Mutating a nanobody against a Candida SRR1-like domain

The surface this nanobody covers is a mostly helical patch on an SRR1-like domain-containing protein from Candida, where hydrophobic side chains lie among polar and charged ones. All structures and binding changes described here are a computer model's predictions, and none has been measured.

Target sequence: MDYGQIIRTSKLFQDISLSLENIEISTIRCLALGSPSESKNARFQLALLIELQQLLDAEVSLYDPIFNEKDNEILKDFTIEKEFTSDSSKTLYFLPHASLELTEEVLNTNQPKYFLANDVIAHTDRLTKKKLADNYPTLSIIVHLLGENKVDDGFTRVSRKRFKEPVITYDIDSVYFDKVQISRYLHTNKNDAWGTSFTDLAYHYIS

Starting nanobody sequence: DVQLVESGGGLVQPGGSLRLSCAASESIRGLLLLAWYRQGPGEQRELVAVISNVGIPSYADSVKGRFTISRDNAKNMVYLLMSNLRPEDTAVYYCNRVESSPWGQGTQVTVSS

Backbone model:
Amino acid sequence: MDYGQIIRTSKLFQDISLSLENIEISTIRCLALGSPSESKNARFQLALLIELQQLLDAEVSLYDPIFNEKDNEILKDFTIEKEFTSDSSKTLYFLPHASLELTEEVLNTNQPKYFLANDVIAHTDRLTKKKLADNYPTLSIIVHLLGENKVDDGFTRVSRKRFKEPVITYDIDSVYFDKVQISRYLHTNKNDAWGTSFTDLAYHYIS
Amino acid sequence: DVQLVESGGGLVQPGGSLRLSCAASESIRGLLLLAWYRQGPGEQRELVAVISNVGIPSYADSVKGRFTISRDNAKNMVYLLMSNLRPEDTAVYYCNRVESSPWGQGTQVTVSS
Repeated sequence: MDYGQIIRTSKLFQDISLSLENIEISTIRCLALGSPSESKNARFQLALLIELQQLLDAEVSLYDPIFNEKDNEILKDFTIEKEFTSDSSKTLYFLPHASLELTEEVLNTNQPKYFLANDVIAHTDRLTKKKLADNYPTLSIIVHLLGENKVDDGFTRVSRKRFKEPVITYDIDSVYFDKVQISRYLHTNKNDAWGTSFTDLAYHYIS
Repeated sequence: DVQLVESGGGLVQPGGSLRLSCAASESIRGLLLLAWYRQGPGEQRELVAVISNVGIPSYADSVKGRFTISRDNAKNMVYLLMSNLRPEDTAVYYCNRVESSPWGQGTQVTVSS
């Protein structure tokens, strides 16, 4: 199976390329790739990473603590490094299967601007607003800001008669951004070849 | 808005060659991907070839080894050189950025003995 050919000719890759047009990116930082030697999903995620590298003519830095000896051999031509510092204004962050904890850490530490990762709305949907704010403060602000982007329909919203949710105060000044935009690939992220490898993959512009 | 206009189609015998051209109304230098698609009679439109802004091509399996995509950023042109043509290559050929962008008129290629 030629994983690269499947990615290169896919509608998903076309949609991702459109999202990245007119952006000057020199580096791709990839985390949470998974183990290519043990997972078909990780092999497709690696194939997307390789195709993004070629598309952007970018250097690649990657790390996942799960990499075994076979993974290190597969990835030997890449830079594998746990510590990463770079100009976030020219770095694409690719987190194809990250936990909320890792995602929060990356947001706080690396302050990404160009963020290709699981859809933060879908990925956080099971948490109450309070739990999200308490456990993942930066993510909670991203989700809040994405909710504010909805079109005003001119109707006054009526609260439910049973007020169980606390009012959340979001400290917008505590984070490095004040705008977030999201591009979802809902109609092109499904494919018989790769199955669930790119379920919920989305592009986030954080500025 | 970049507008893309296809030309160079025609009638050709099996085993023959054609070169399709795609002229852009504006600069293509910043466009990451440009592609050729085709739609045969009663078929869905399918990707044939794609080329990146740095000139790296990719091909559908059905045309690999027979077709060559190229782009000339200075002339705002994309080309598809088709060799060893087969009757199943008969289609209207379209040049576009992505499938969601507006389609042009296309150019008809007919491969028949």

Residues are numbered sequentially along each chain, with no antibody numbering scheme. At the start, the binder's CDR1 loop lays L32 and L33 across the target's F13, Q14, S17, L20, E21 and L55. CDR2 meets target Q5, R8 and Q54, while CDR3 reaches K11, Q14, L18 and E21. In the binder's framework, Y37 hydrogen-bonds to target Q14 and L47 rests on target T9.

Every mutation is in the binder. Each design is made from and compared with the working design, the best one so far.

How do L32I, S52G and N53T together affect the thermodynamic favourability of binding?

Result: It is predicted to go down. Binder L32 in CDR1 lies against target S17, L20, E21 and L55, and its backbone hydrogen-bonds to E21. In CDR2, S52 and N53 only graze target L55. Isoleucine branches closer to the backbone than leucine and may fit less well, but the variant cannot be placed reliably, and no mutation can be singled out.

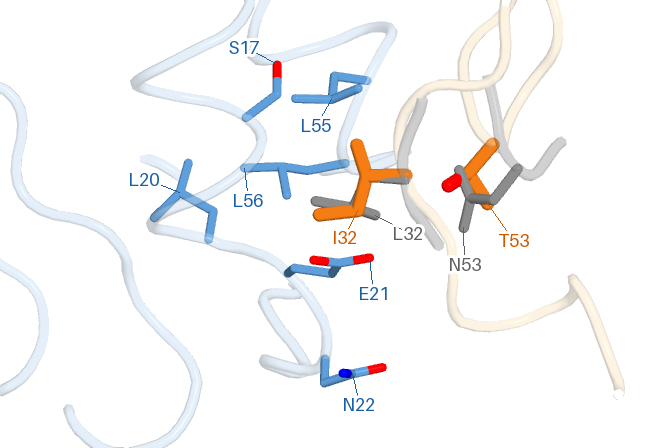
L32I and N53T near target S17, L20, E21 and L55, with old side chains in gray, new ones in orange and target residues in blue. Throughout, dashed lines are the polar contacts of just the one model drawn; the description keeps to bonds found in a majority of the models.

Does S58L tend to improve or spoil binding to the target?

Result: In the model, it tends to spoil it. Binder S58 in CDR2 sits against target R8 and hydrogen-bonds to it. With leucine, the binding position becomes uncertain. As this is the only mutation, the loss belongs to position 58, plausibly because leucine both adds bulk and removes the hydroxyl that partners the arginine.

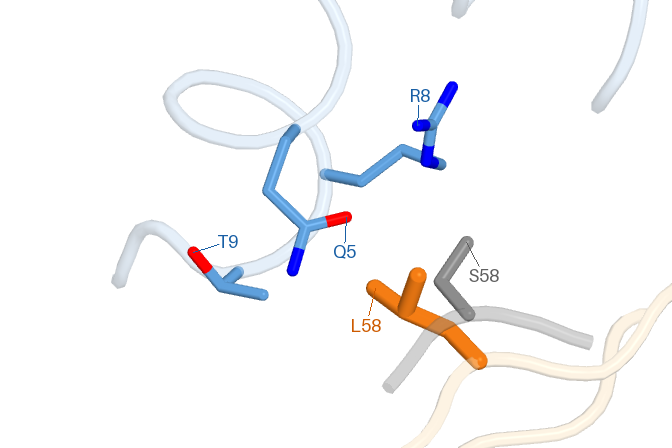
S58L beside target Q5, R8 and T9.

Is the pair L33V and S52D likely to improve, impair or maintain binding?

Result: It likely impairs binding, according to the prediction. Binder L33 in CDR1 nestles among target F13, Q14, S17 and L55. The shorter valine may leave a gap there, while aspartate at 52 would bring a charge near the target's hydrophobic L55. Either could matter, and the model offers no dependable arrangement to tell them apart.

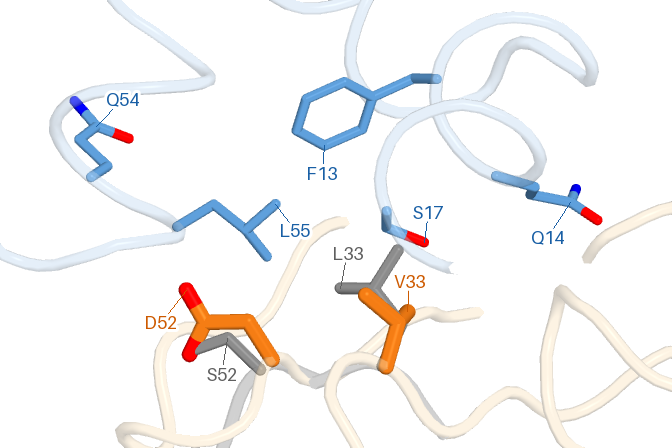
L33V and S52D laid onto the working design's pose, near target F13, Q14, S17, Q54 and L55.

Does the variant with G30M, L32Y and L33W lose or gain affinity?

Result: It loses predicted affinity. Binder G30 only brushes target E21 and N22, whereas L32 and L33 cover much of the patch. All three CDR1 side chains grow, and the variant finds no clear seat on the target. Crowding is a reasonable guess, since a hydrophobic contact depends on shape as well as oiliness.

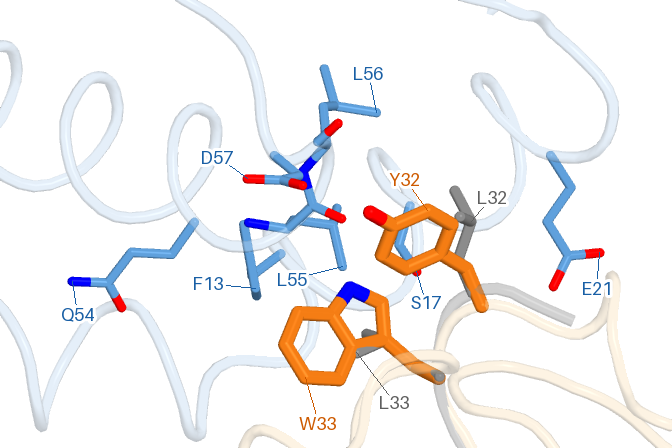
L32Y and L33W laid onto the working design's pose, near target F13, S17, E21 and L55.

Are L31Y, L33R and V98I together positive, negative or null for affinity?

Result: Negative, the model suggests. Binder L31 in CDR1 skims target E21, and V98 in CDR3 leans on target Q14 and L18. Arginine at 33 would put a charge where leucine meets target F13 and L55, which could be costly. The new contacts are unresolved, however, so the other mutations may contribute. The starting sequence is still the working design.

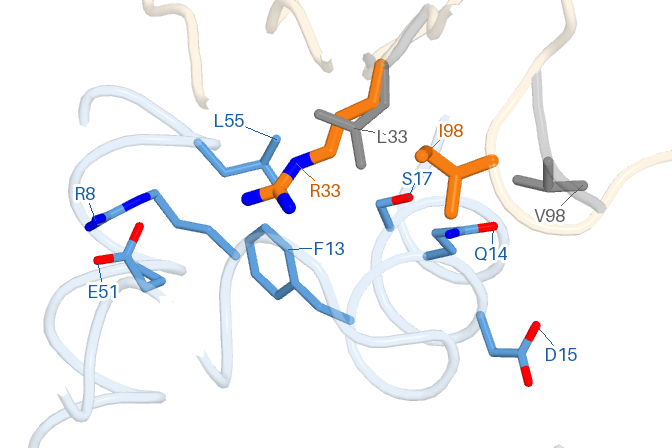
L33R and V98I laid onto the working design's pose, near target F13, Q14, S17 and L55.

Is the combination of I56R and V98A expected to enhance or reduce affinity?

Result: It is expected to enhance it greatly. In CDR2, binder I56 simply rests on target Q54. The new R56 hydrogen-bonds to Q54, forms a salt bridge with target E51 and lies along target R8, despite their shared positive charge. In CDR3, the smaller A98 keeps target Q14 but gives up L18, which binder R97 now touches. Binder L32 loses its backbone hydrogen bond to E21.

Arginine's long, charged side chain seems well suited to this polar corner, although neither mutation is tested alone. Both are carried into the working design.

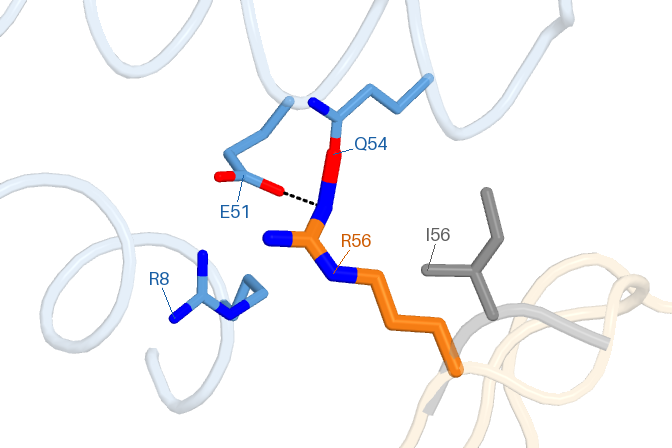
I56R beside target R8, E51 and Q54.

What happens to the favourability of binding with L33P, V50I and S58V?

Result: It falls sharply in the prediction, and the binder's placement is in doubt. Proline at 33 would shorten the reach toward target F13 and L55 and constrain the CDR1 backbone. Valine at 58 cannot make serine's hydrogen bond to target R8. Binder V50 in CDR2 has only a glancing contact with R8, so its role is harder to judge.

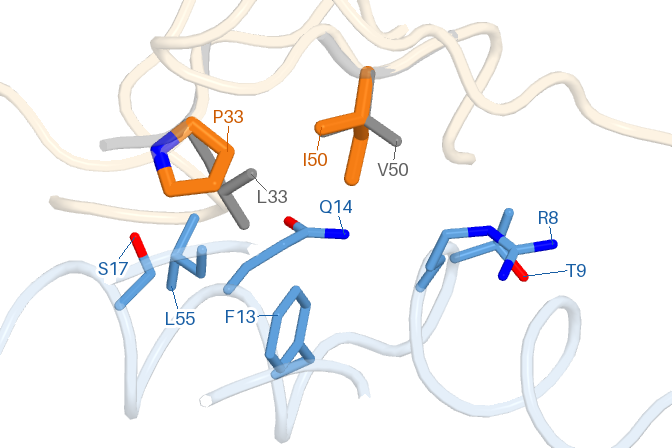
L33P and V50I laid onto the working design's pose, near target R8, F13, Q14 and L55.

Do G30A, Y59L and R97L tend to improve or spoil binding?

Result: They tend to spoil modelled binding badly. Binder R97 in CDR3 forms a salt bridge with target E21 and touches L18, and leucine cannot supply that charge. Binder Y59 in CDR2 bonds to target Q5 through its backbone, which leucine could in principle preserve, while G30 is peripheral. The salt bridge is thus a natural suspect, though no trustworthy structure emerges to confirm it.

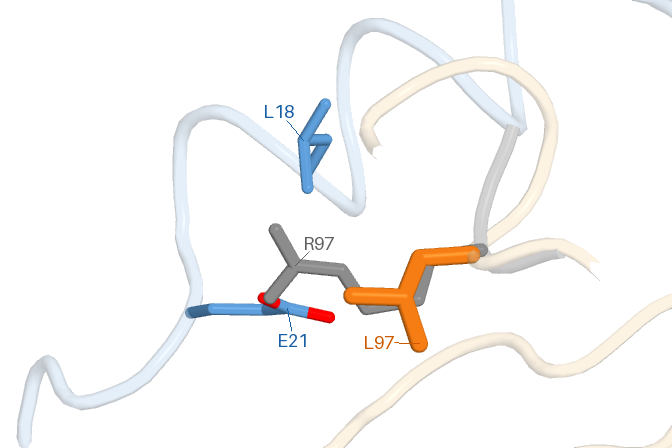
R97L laid onto the working design's pose, beside target L18 and E21.

Would L32S, R56Y and A98Y improve, impair or maintain binding?

Result: They are predicted to impair it severely. Serine at 32 offers little to the target's hydrophobic L20 and L55. Tyrosine at 56 cannot form a salt bridge with target E51, and at 98 it puts a large ring where alanine meets target Q14. The model settles on no one arrangement, leaving each of these possible.

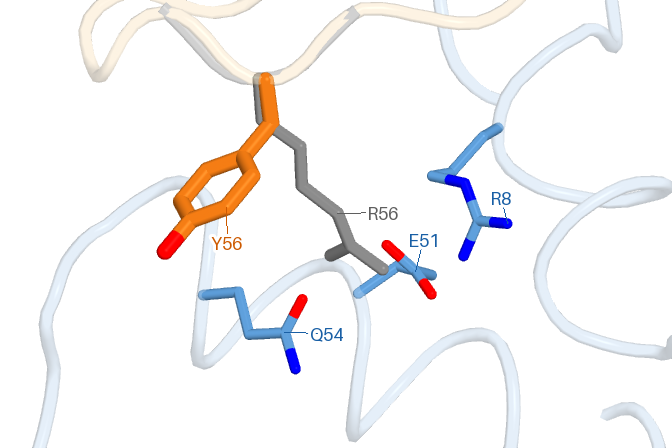
R56Y laid onto the working design's pose, beside target R8, E51 and Q54.

Is affinity gained or lost with L32D, L33F and S58T?

Result: A great deal of predicted affinity is lost, and the new contacts are unclear. Aspartate at 32 would bring a negative charge close to target E21, and phenylalanine at 33 needs more room than leucine beside target F13. Threonine at 58 keeps a hydroxyl for target R8 but adds a methyl group. This grouping cannot show whether that modest change is tolerable.

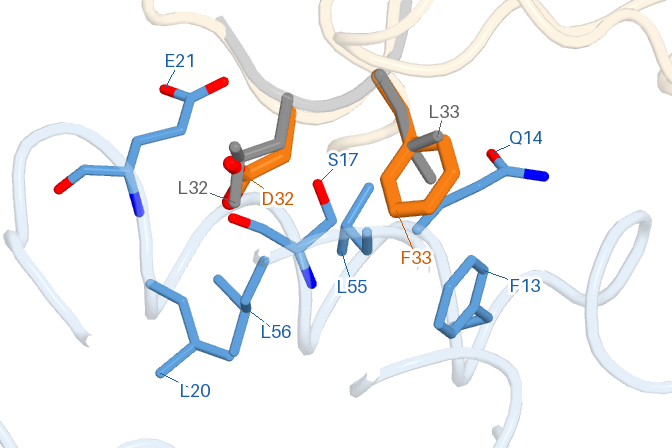
L33F and L32D laid onto the working design's pose, near target F13, S17, L20, E21 and L55.

Should L31F, N53V and V54R be rated positive, negative or null for affinity?

Result: Positive, by the model's estimate. Binder V54 in CDR2 has no lasting target contact, but R54 reaches target D57 and forms a salt bridge. V53 grazes target L55 as asparagine does, and F31 touches target E21 more lightly than leucine. Elsewhere, binder L32 regains its backbone bond to E21, and A98 gains target L18 and a backbone bond to K11. Binder R97 leaves L18, and E99 loses its backbone bond to Q14.

The new charge pair is the most obvious explanation, but it is not isolated from the other changes. All three mutations join the working design.

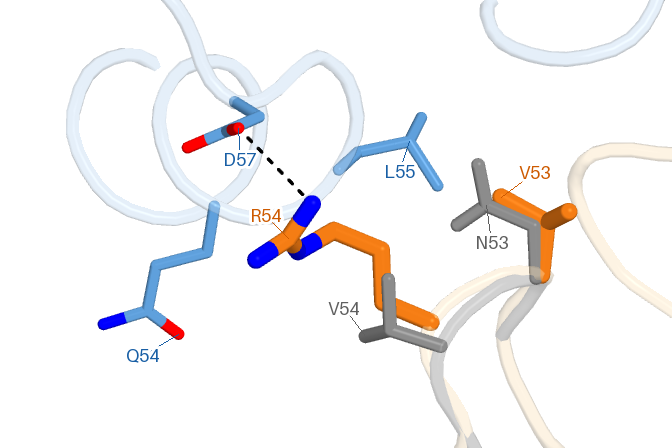
V54R and N53V beside target Q54, L55 and D57.

Are L33Y, R56Y and R97H expected to be affinity-enhancing or affinity-reducing?

Result: They are expected to be strongly reducing. Binder R56 and R97 pair with target E51 and E21 respectively. Tyrosine is uncharged and histidine is shorter than arginine and usually neutral, so both salt bridges are probably forfeited. The ring at 33 may also crowd target F13 and L55, though the complex is too uncertain to show this.

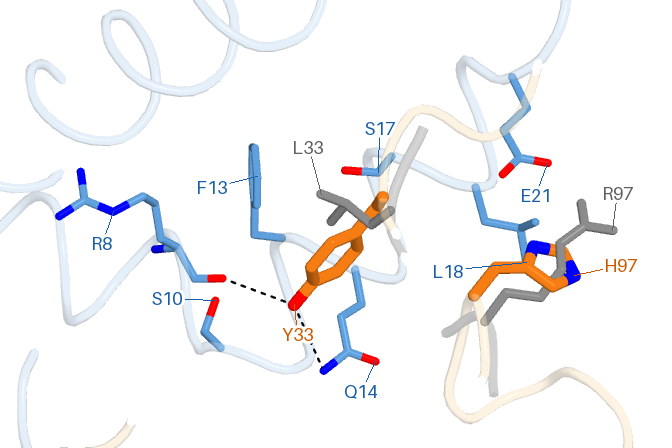
L33Y and R97H near target F13, Q14, S17, L18 and E21.

How does S100V affect the favourability of binding?

Result: It goes up in the prediction. Binder S100 in CDR3 makes no consistent contact, while valine just reaches target L18. A small hydrophobic group may suit that leucine better than a hydroxyl does, but so light a touch does not fully explain the gain. The improvement belongs to this mutation alone, and V100 stays in the working design.

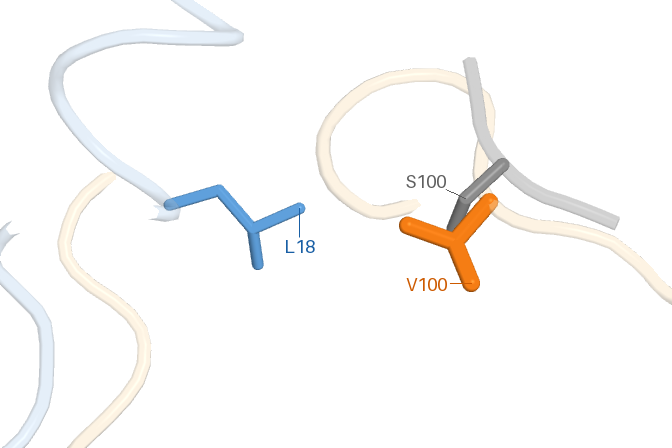
S100V beside target L18.

Do F31M, R54G and S58I tend to improve or spoil binding?

Result: They spoil predicted binding considerably. Binder M31 sits more firmly on target E21 than phenylalanine does, but G54 loses arginine's contact with target D57. I58 still lies against target R8, without serine's hydrogen bond, and binder R56 no longer rests on R8. The CDR2 losses probably outweigh the added CDR1 contact, in keeping with the S58L result.

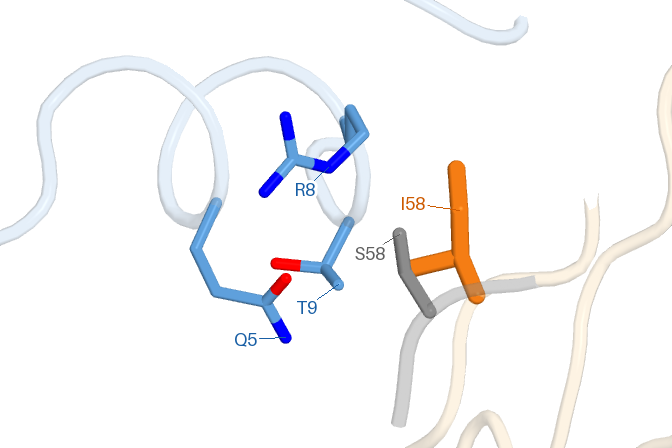
S58I beside target Q5, R8 and T9.

Is R29S likely to improve, impair or maintain binding?

Result: It likely maintains binding, with the prediction about the same. Neither arginine nor serine at this CDR1 position holds a contact with the target, which presumably explains the indifference. The working design keeps R29.

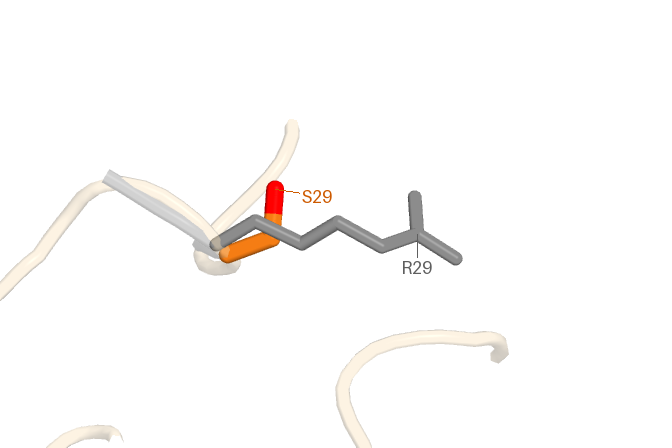
R29S, with no target residue close enough to be drawn.

The best design overall carries L31F, N53V, V54R, I56R, V98A and S100V. It is predicted to bind far better than the start, and its interface is modelled with confidence.

Final nanobody sequence: DVQLVESGGGLVQPGGSLRLSCAASESIRGFLLLAWYRQGPGEQRELVAVISVRGRPSYADSVKGRFTISRDNAKNMVYLLMSNLRPEDTAVYYCNRAEVSPWGQGTQVTVSS

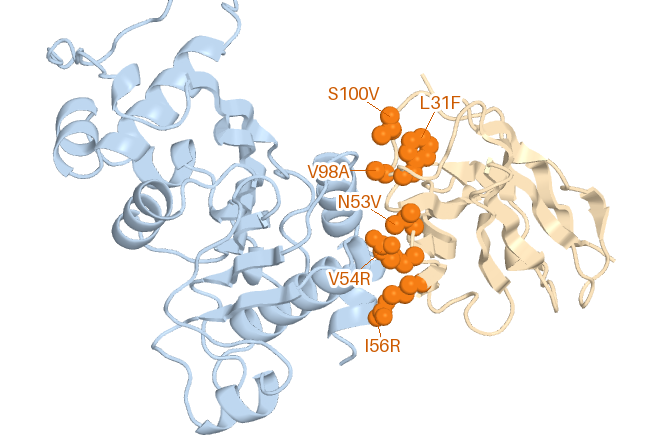
The whole final complex, with the target in pale blue, the binder in pale orange and side chains that differ from the start as orange spheres.

Against this target, the predictions favour a hydrophobic centre with charged partners around it. Binder L32 and L33 cover the surface around target F13, S17, L20 and L55. Every design replacing either fares worse, though always alongside other mutations. Around them, the favoured residues are arginines facing acidic groups: binder R97 at target E21, R56 at E51 and R54 near D57, although this last pair does not hold its salt bridge in the final model.

The predictions also favour a small, polar serine at binder 58 for target R8, and compact hydrophobic residues at 98 and 100 near target L18. Binder Y37, L47, the Y59 backbone and E99 complete the interface at target Q14, T9, Q5 and K11. They advise against a bulky hydrophobic residue at 58 and, less directly, against reshaping or charging the two central leucines or removing the arginines that face the target.